The target is a HEAT repeat domain-containing protein from Poribacteria bacterium.

Target sequence: MDPEIGSRIRELCDQNTVTRRRAVASLRHFGSTARRAVSALIDAMRDEDEQVRIGAAVALVSIDEGVAQIAMPRLMEGSGSRDAGLRTAAKAALRRLRA

Starting antibody Fv, numbered sequentially along each chain: VH: EVQLVESGGGLIQPGGSLRLSCVVSGFDVDFNAMSWIRQAPGKGLEWVSVITNQGKTKYADSVKGRFTISRDSSQNTLYLQMNSLRAEDTAVYYCARGFKLLDAWGQGTLVTVSS VL: DIQMTQSPSPLSASVGDRVTITCQASQDIRTFLNWYQQKPGKAPKLLIHDAKYLQAGVPSRFSGSGSGTDFTFTISSLQPEDIATYYCQQFRRQKVTFGGGTKVEIK

All structures and effects described here are computed predictions, not measurements.

## Round 1: heavy 52

What does heavy T52N do? It is predicted to stabilize the complex and becomes the baseline. Threonine and asparagine both rest against target Cys13, while heavy Phe31 trades contact with target Arg36 for Arg10. These contacts do not clearly explain the gain.

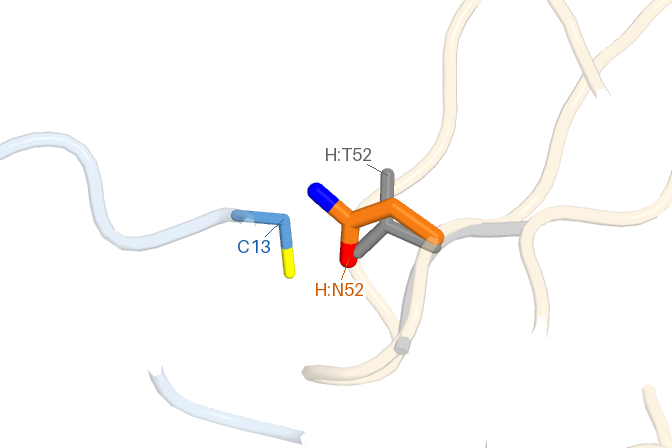
Heavy T52N beside target Cys13, with the old side chain gray, the new one orange and the target blue. Here and below, any dashes link polar atoms that lie close in one sampled model; a bond that most other predictions lack is treated as absent in the text.

## Round 2: heavy 100, light 53

How do heavy K100W and light Y53F fare? Predicted stability is about the same, so the baseline stays. In CDR-H3, Trp100 adds packing against target Ile42 and Met45, but exchanges lysine's hydrogen bonds with Asp43 and Arg46 for one with Ile42. Light Phe53 adds target Met76, while heavy Asn53 loses packing against target Arg10 and Cys13. Gains and losses may cancel.

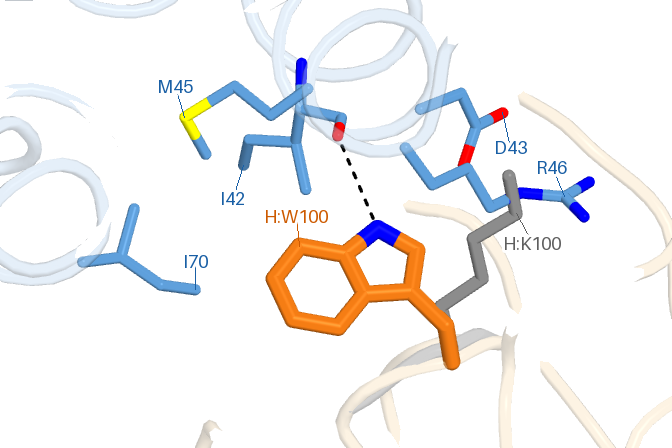
Heavy K100W near target Ile42, Met45 and Arg46, with the old binder overlaid on the new pose.

## Round 3: heavy 33 and 53

What follows from heavy A33Y and N53P? The pair is predicted to stabilize the complex, and both join the baseline. In CDR-H1, Ala33 hardly reaches target Asp43, whereas tyrosine lies against both Asp43 and Cys13. In CDR-H2, proline replaces a hydrogen bond to target Ile9's backbone with packing. Better filling of this surface may explain the gain, though neither mutation is tested alone.

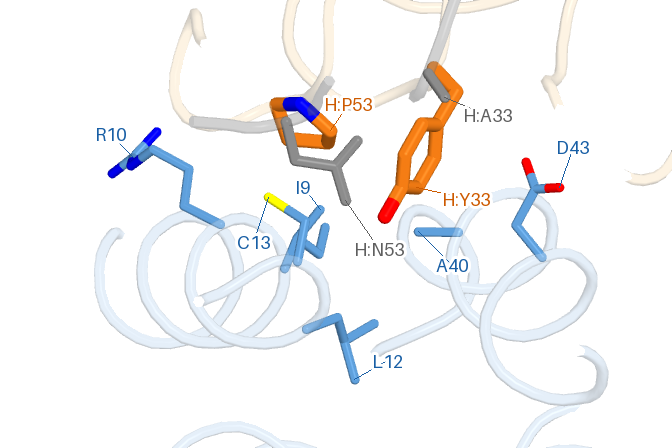
Heavy N53P and A33Y with target Ile9, Arg10, Cys13 and Asp43.

## Round 4: heavy 28

Does heavy D28E change anything? Modelled stability hardly moves, and the baseline keeps aspartate. The longer glutamate preserves the salt bridge to target Arg36 and adds packing against it, suggesting that charge matters more here than length.

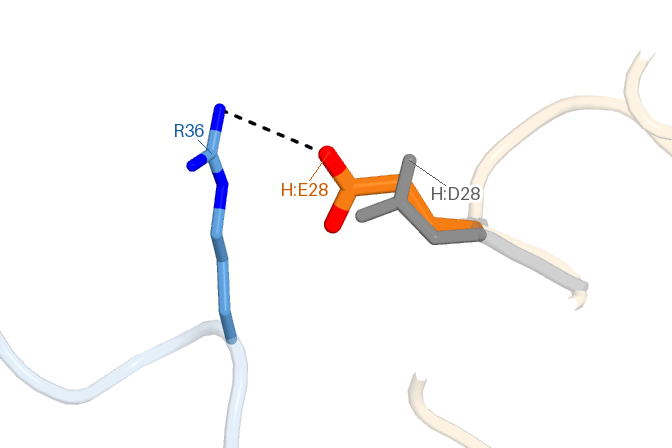
Heavy D28E beside target Arg36.

## Round 5: heavy 33, light 53

What about heavy Y33F with light Y53V? They are predicted to destabilize the complex and are dropped. Heavy Phe33 lacks the hydroxyl but still meets target Cys13 and Asp43. In CDR-L2, the smaller valine keeps target Pro73 but loses Met72. Either loss could be responsible.

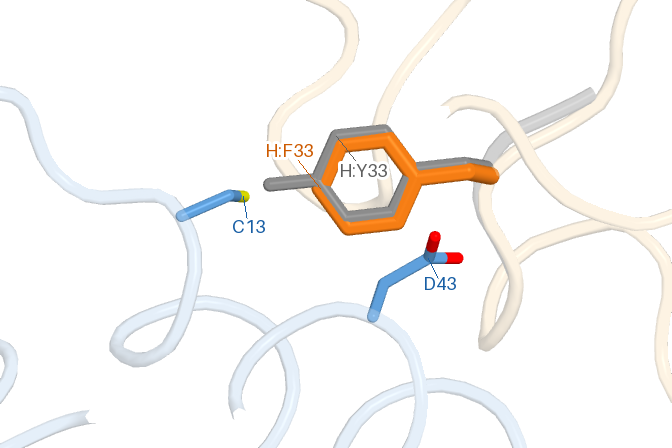
Heavy Y33F with target Cys13 and Asp43.

## Round 6: heavy 56 and 100

Where do heavy K56H and K100H lead? They leave predicted stability essentially unchanged, and neither is kept. Heavy position 56 gives up only a marginal contact with target Gln15. Heavy His100 still lies against target Arg46 and trades a hydrogen bond to its backbone for another to Asp43, plausibly an even exchange.

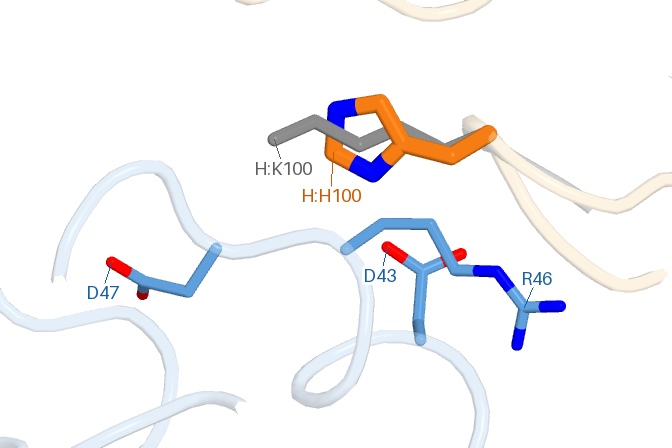
Heavy K100H with target Asp43, Arg46 and Asp47.

## Round 7: heavy 33, light 50

What happens with heavy Y33F and light D50Q? They are predicted to destabilize the complex greatly, so the baseline stands. There, light Asp50 forms salt bridges with target Arg46 and Arg74, which neutral glutamine cannot do. Lost charge pairing is a likely cause, but the variant cannot be placed reliably, and Y33F may contribute.

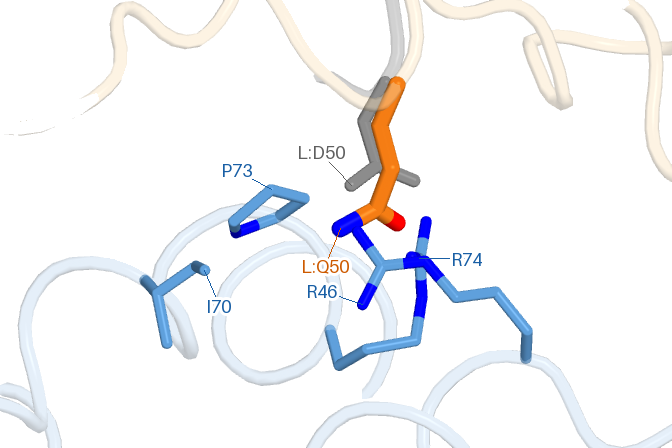
Light D50Q overlaid on the baseline pose, near target Arg46, Pro73 and Arg74.

## Round 8: heavy 53, light 53

How does the complex respond to heavy P53E and light Y53I? A large destabilization is predicted, and both are discarded. In the baseline, heavy Pro53 nestles against target Ile9, Arg10 and Cys13, and light Tyr53 covers target Met72 and Pro73. A charge in the first patch or a missing ring at the second could be costly, but no dependable pose shows which.

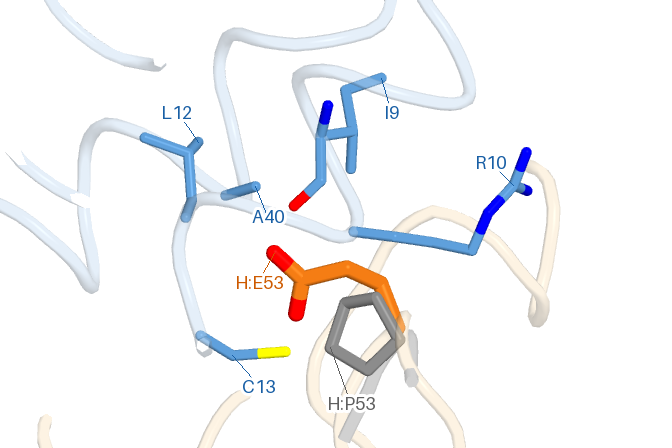
Heavy P53E overlaid on the baseline pose, near target Ile9, Arg10 and Cys13.

## Round 9: heavy 28, light 94

What comes of heavy D28Y with light Q94Y? The combination is predicted to destabilize the complex and is set aside. Heavy Tyr28 touches and hydrogen-bonds to target Arg36, but the salt bridge is gone. Light position 94 loses only a faint contact with target Glu48, so the missing charge seems the likelier cause.

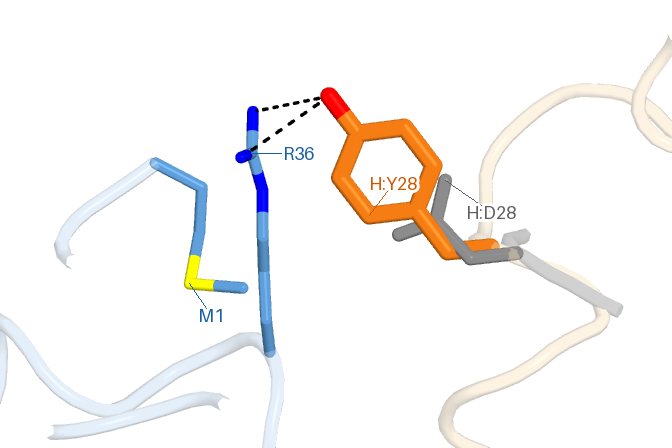
Heavy D28Y with target Met1 and Arg36.

## Round 10: light 53

What does light Y53F do alone? Computed stability stays about level, and tyrosine remains. Phenylalanine keeps target Pro73 and exchanges Met72 for Met76. The hydroxyl appears dispensable on this nonpolar patch.

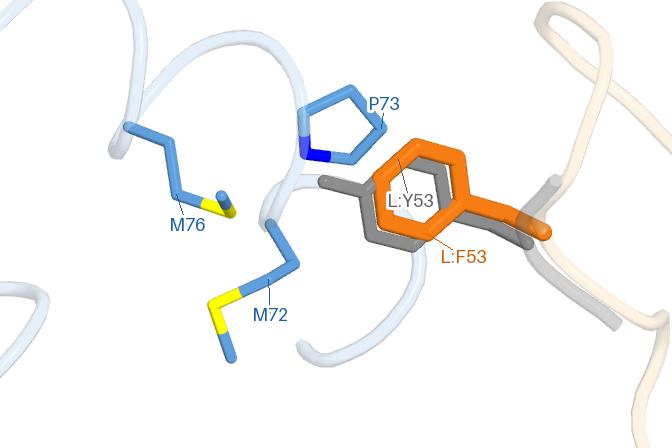
Light Y53F with target Met72, Pro73 and Met76.

## Round 11: heavy 101, light 32

How do heavy L101F and light F32L compare with the baseline? They are predicted to destabilize the complex, so neither is retained. Heavy Phe101 keeps target Arg46 and adds Ile42 and Ile70, while light Leu32 loses phenylalanine's glancing contact with target Arg74. With packing gained overall, the contacts leave this result unexplained.

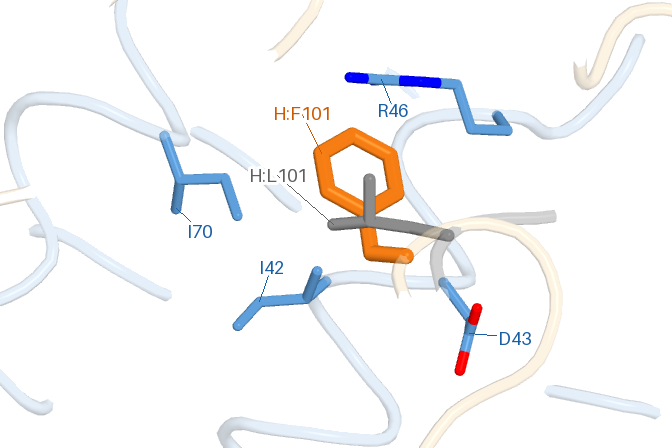
Heavy L101F with target Ile42, Arg46 and Ile70.

## Round 12: heavy 32 and 98

What is the effect of heavy N32D and G98D? Destabilization is predicted, and the baseline holds. Heavy Asp32 preserves the hydrogen bond to target Ser39. Heavy Asp98 finds no steady partner where glycine grazed target Asp43, and heavy Gln54 loses its hold on target Asp14. The added negative charges may be unwelcome near Asp43.

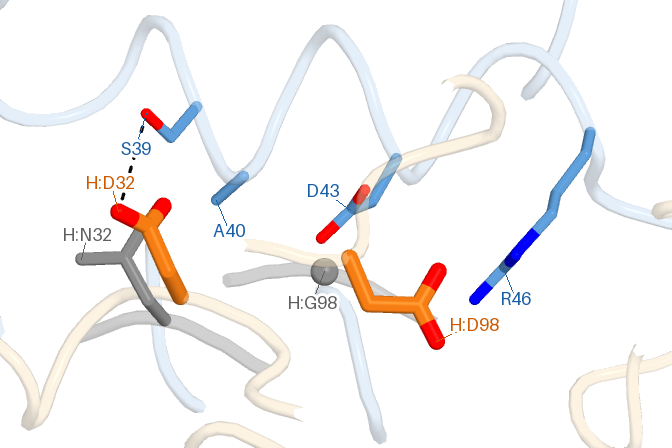
Heavy N32D and G98D with target Ser39, Ala40, Asp43 and Arg46.

## Round 13: heavy 33 and 54

What if heavy Y33F accompanies heavy Q54R? Together they are predicted to destabilize the complex and are left behind. Heavy Arg54 gains a salt bridge to target Asp14 but loses glutamine's hydrogen bond to the Arg10 backbone, and heavy Pro53 slips off Arg10. Heavy Phe33 keeps its packing. Every variant containing Y33F so far loses ground, but always alongside another mutation, so the hydroxyl's role is uncertain.

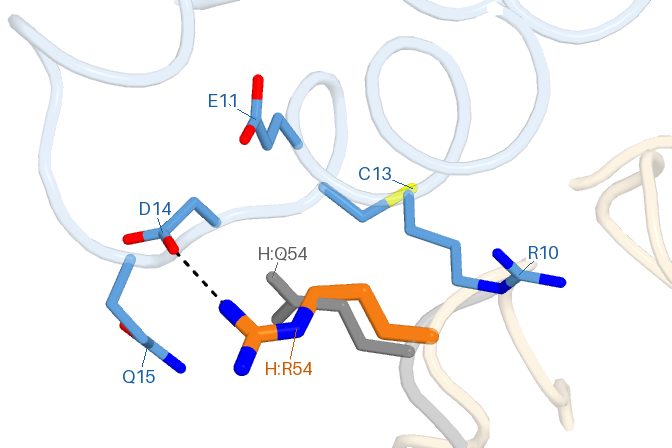
Heavy Q54R with target Arg10, Cys13 and Asp14.

## Round 14: heavy 33, light 50

How do heavy Y33L and light D50R turn out? They are predicted to destabilize the complex severely, leaving the baseline in place. No reliable pose emerges. Arginine at light 50 would face target Arg46 and Arg74, probably turning attraction into repulsion, while heavy Leu33 removes the ring that meets target Cys13 and Asp43.

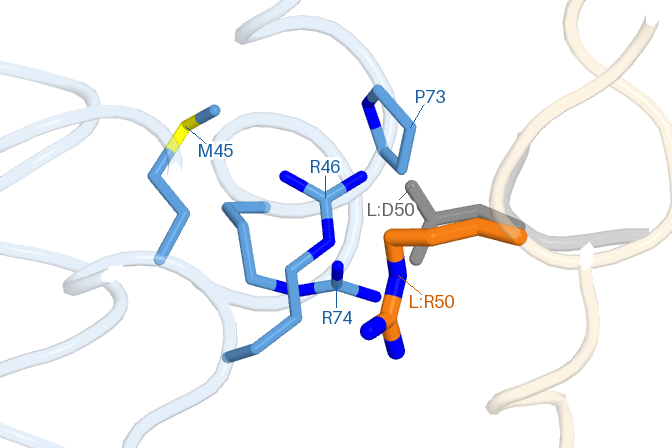
Light D50R overlaid on the baseline pose, near target Arg46, Pro73 and Arg74.

## Round 15: light 32 and 93

What do light F32Y and R93A bring? They are predicted to stabilize the complex, and both enter the baseline. In CDR-L1, Tyr32 brushes target Arg53 as well as Arg74. Position 93 in CDR-L3 has no steady contact before or after, and heavy Leu101 gains target Ile70. Removing a positive charge near an arginine-rich surface may help, but the contacts explain little.

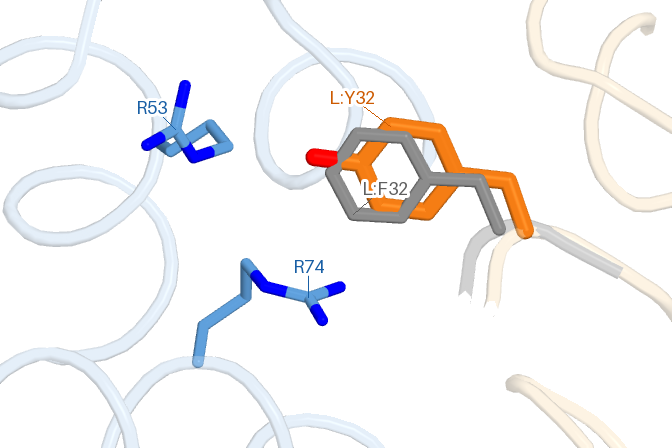
Light F32Y with target Arg53 and Arg74.

## Round 16: heavy 99 and 100

What results from heavy F99S with K100W? The prediction is that they stabilize the complex, and both are kept. Where heavy Phe99 only grazes target Asp43, serine hydrogen-bonds to Asp43 and Arg46. Heavy Trp100 spreads beyond lysine's reach, covering target Ile42, Asp43, Met45 and Arg46 and hydrogen-bonding to the first two backbones.

Target Arg46 loses contact with heavy Leu101 and its salt bridge to light Asp50, but gains hydrogen bonds to the backbones of light Phe91, Ala93 and Gln94. Since K100W brings no gain in round 2's pairing, the small serine may allow this rearrangement, although the baseline also differs.

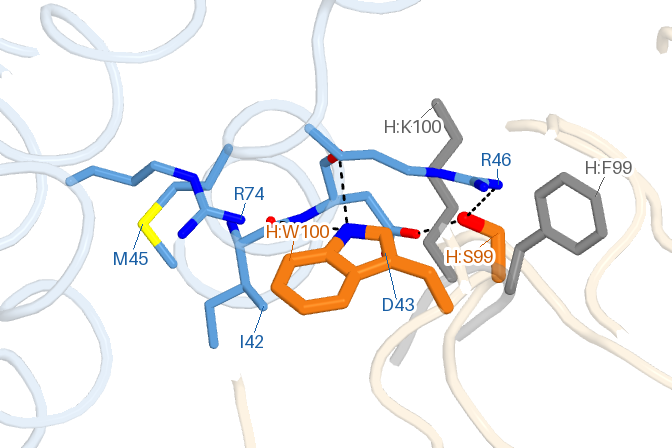
Heavy K100W and F99S with target Ile42, Asp43, Met45 and Arg46.

## The resulting design

The best design is that of round 16, with a complex predicted to be far more stable than the starting one. It carries heavy A33Y, T52N, N53P, F99S and K100W, plus light F32Y and R93A.

Final sequence: VH: EVQLVESGGGLIQPGGSLRLSCVVSGFDVDFNYMSWIRQAPGKGLEWVSVINPQGKTKYADSVKGRFTISRDSSQNTLYLQMNSLRAEDTAVYYCARGSWLLDAWGQGTLVTVSS VL: DIQMTQSPSPLSASVGDRVTITCQASQDIRTYLNWYQQKPGKAPKLLIHDAKYLQAGVPSRFSGSGSGTDFTFTISSLQPEDIATYYCQQFRAQKVTFGGGTKVEIK

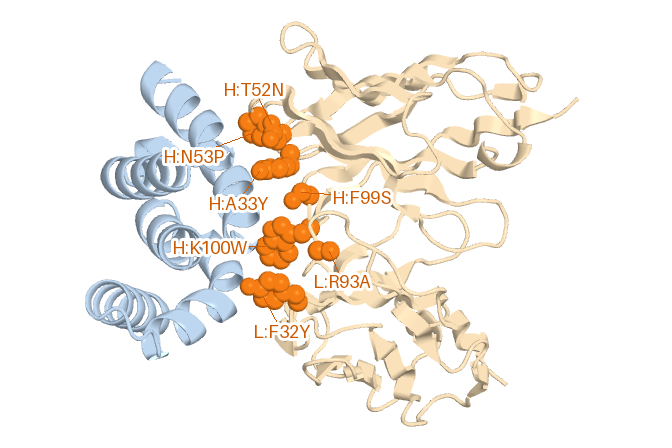
The final complex, with the target pale blue, the binder pale orange and side chains that differ from the start as orange spheres.

## What this target wants

The predictions favor acidic residues opposite the target's arginines: aspartate or glutamate at heavy 28 for Arg36, and aspartate at light 50 for Arg74. Along target Ile9 to Asp14, they favor heavy Asn52, compact Pro53 and hydrogen-bonding Gln54, with heavy Phe31 supplying further packing.

Around target Ile42 to Arg46, the preferred combination is heavy Tyr33, a small polar residue at heavy 99 and tryptophan at heavy 100, with the CDR-L3 backbone holding Arg46. Either tyrosine or phenylalanine at light 53 suits target Pro73.

The predictions disfavor removing the acid at heavy 28 or light 50, adding acids at heavy 32, 53 or 98, and placing aliphatic residues at light 32 or 53. They also count against replacing heavy Tyr33, Gln54 or Leu101 with the residues tried. Each warning comes from paired mutations, so the blame on any single position is an inference.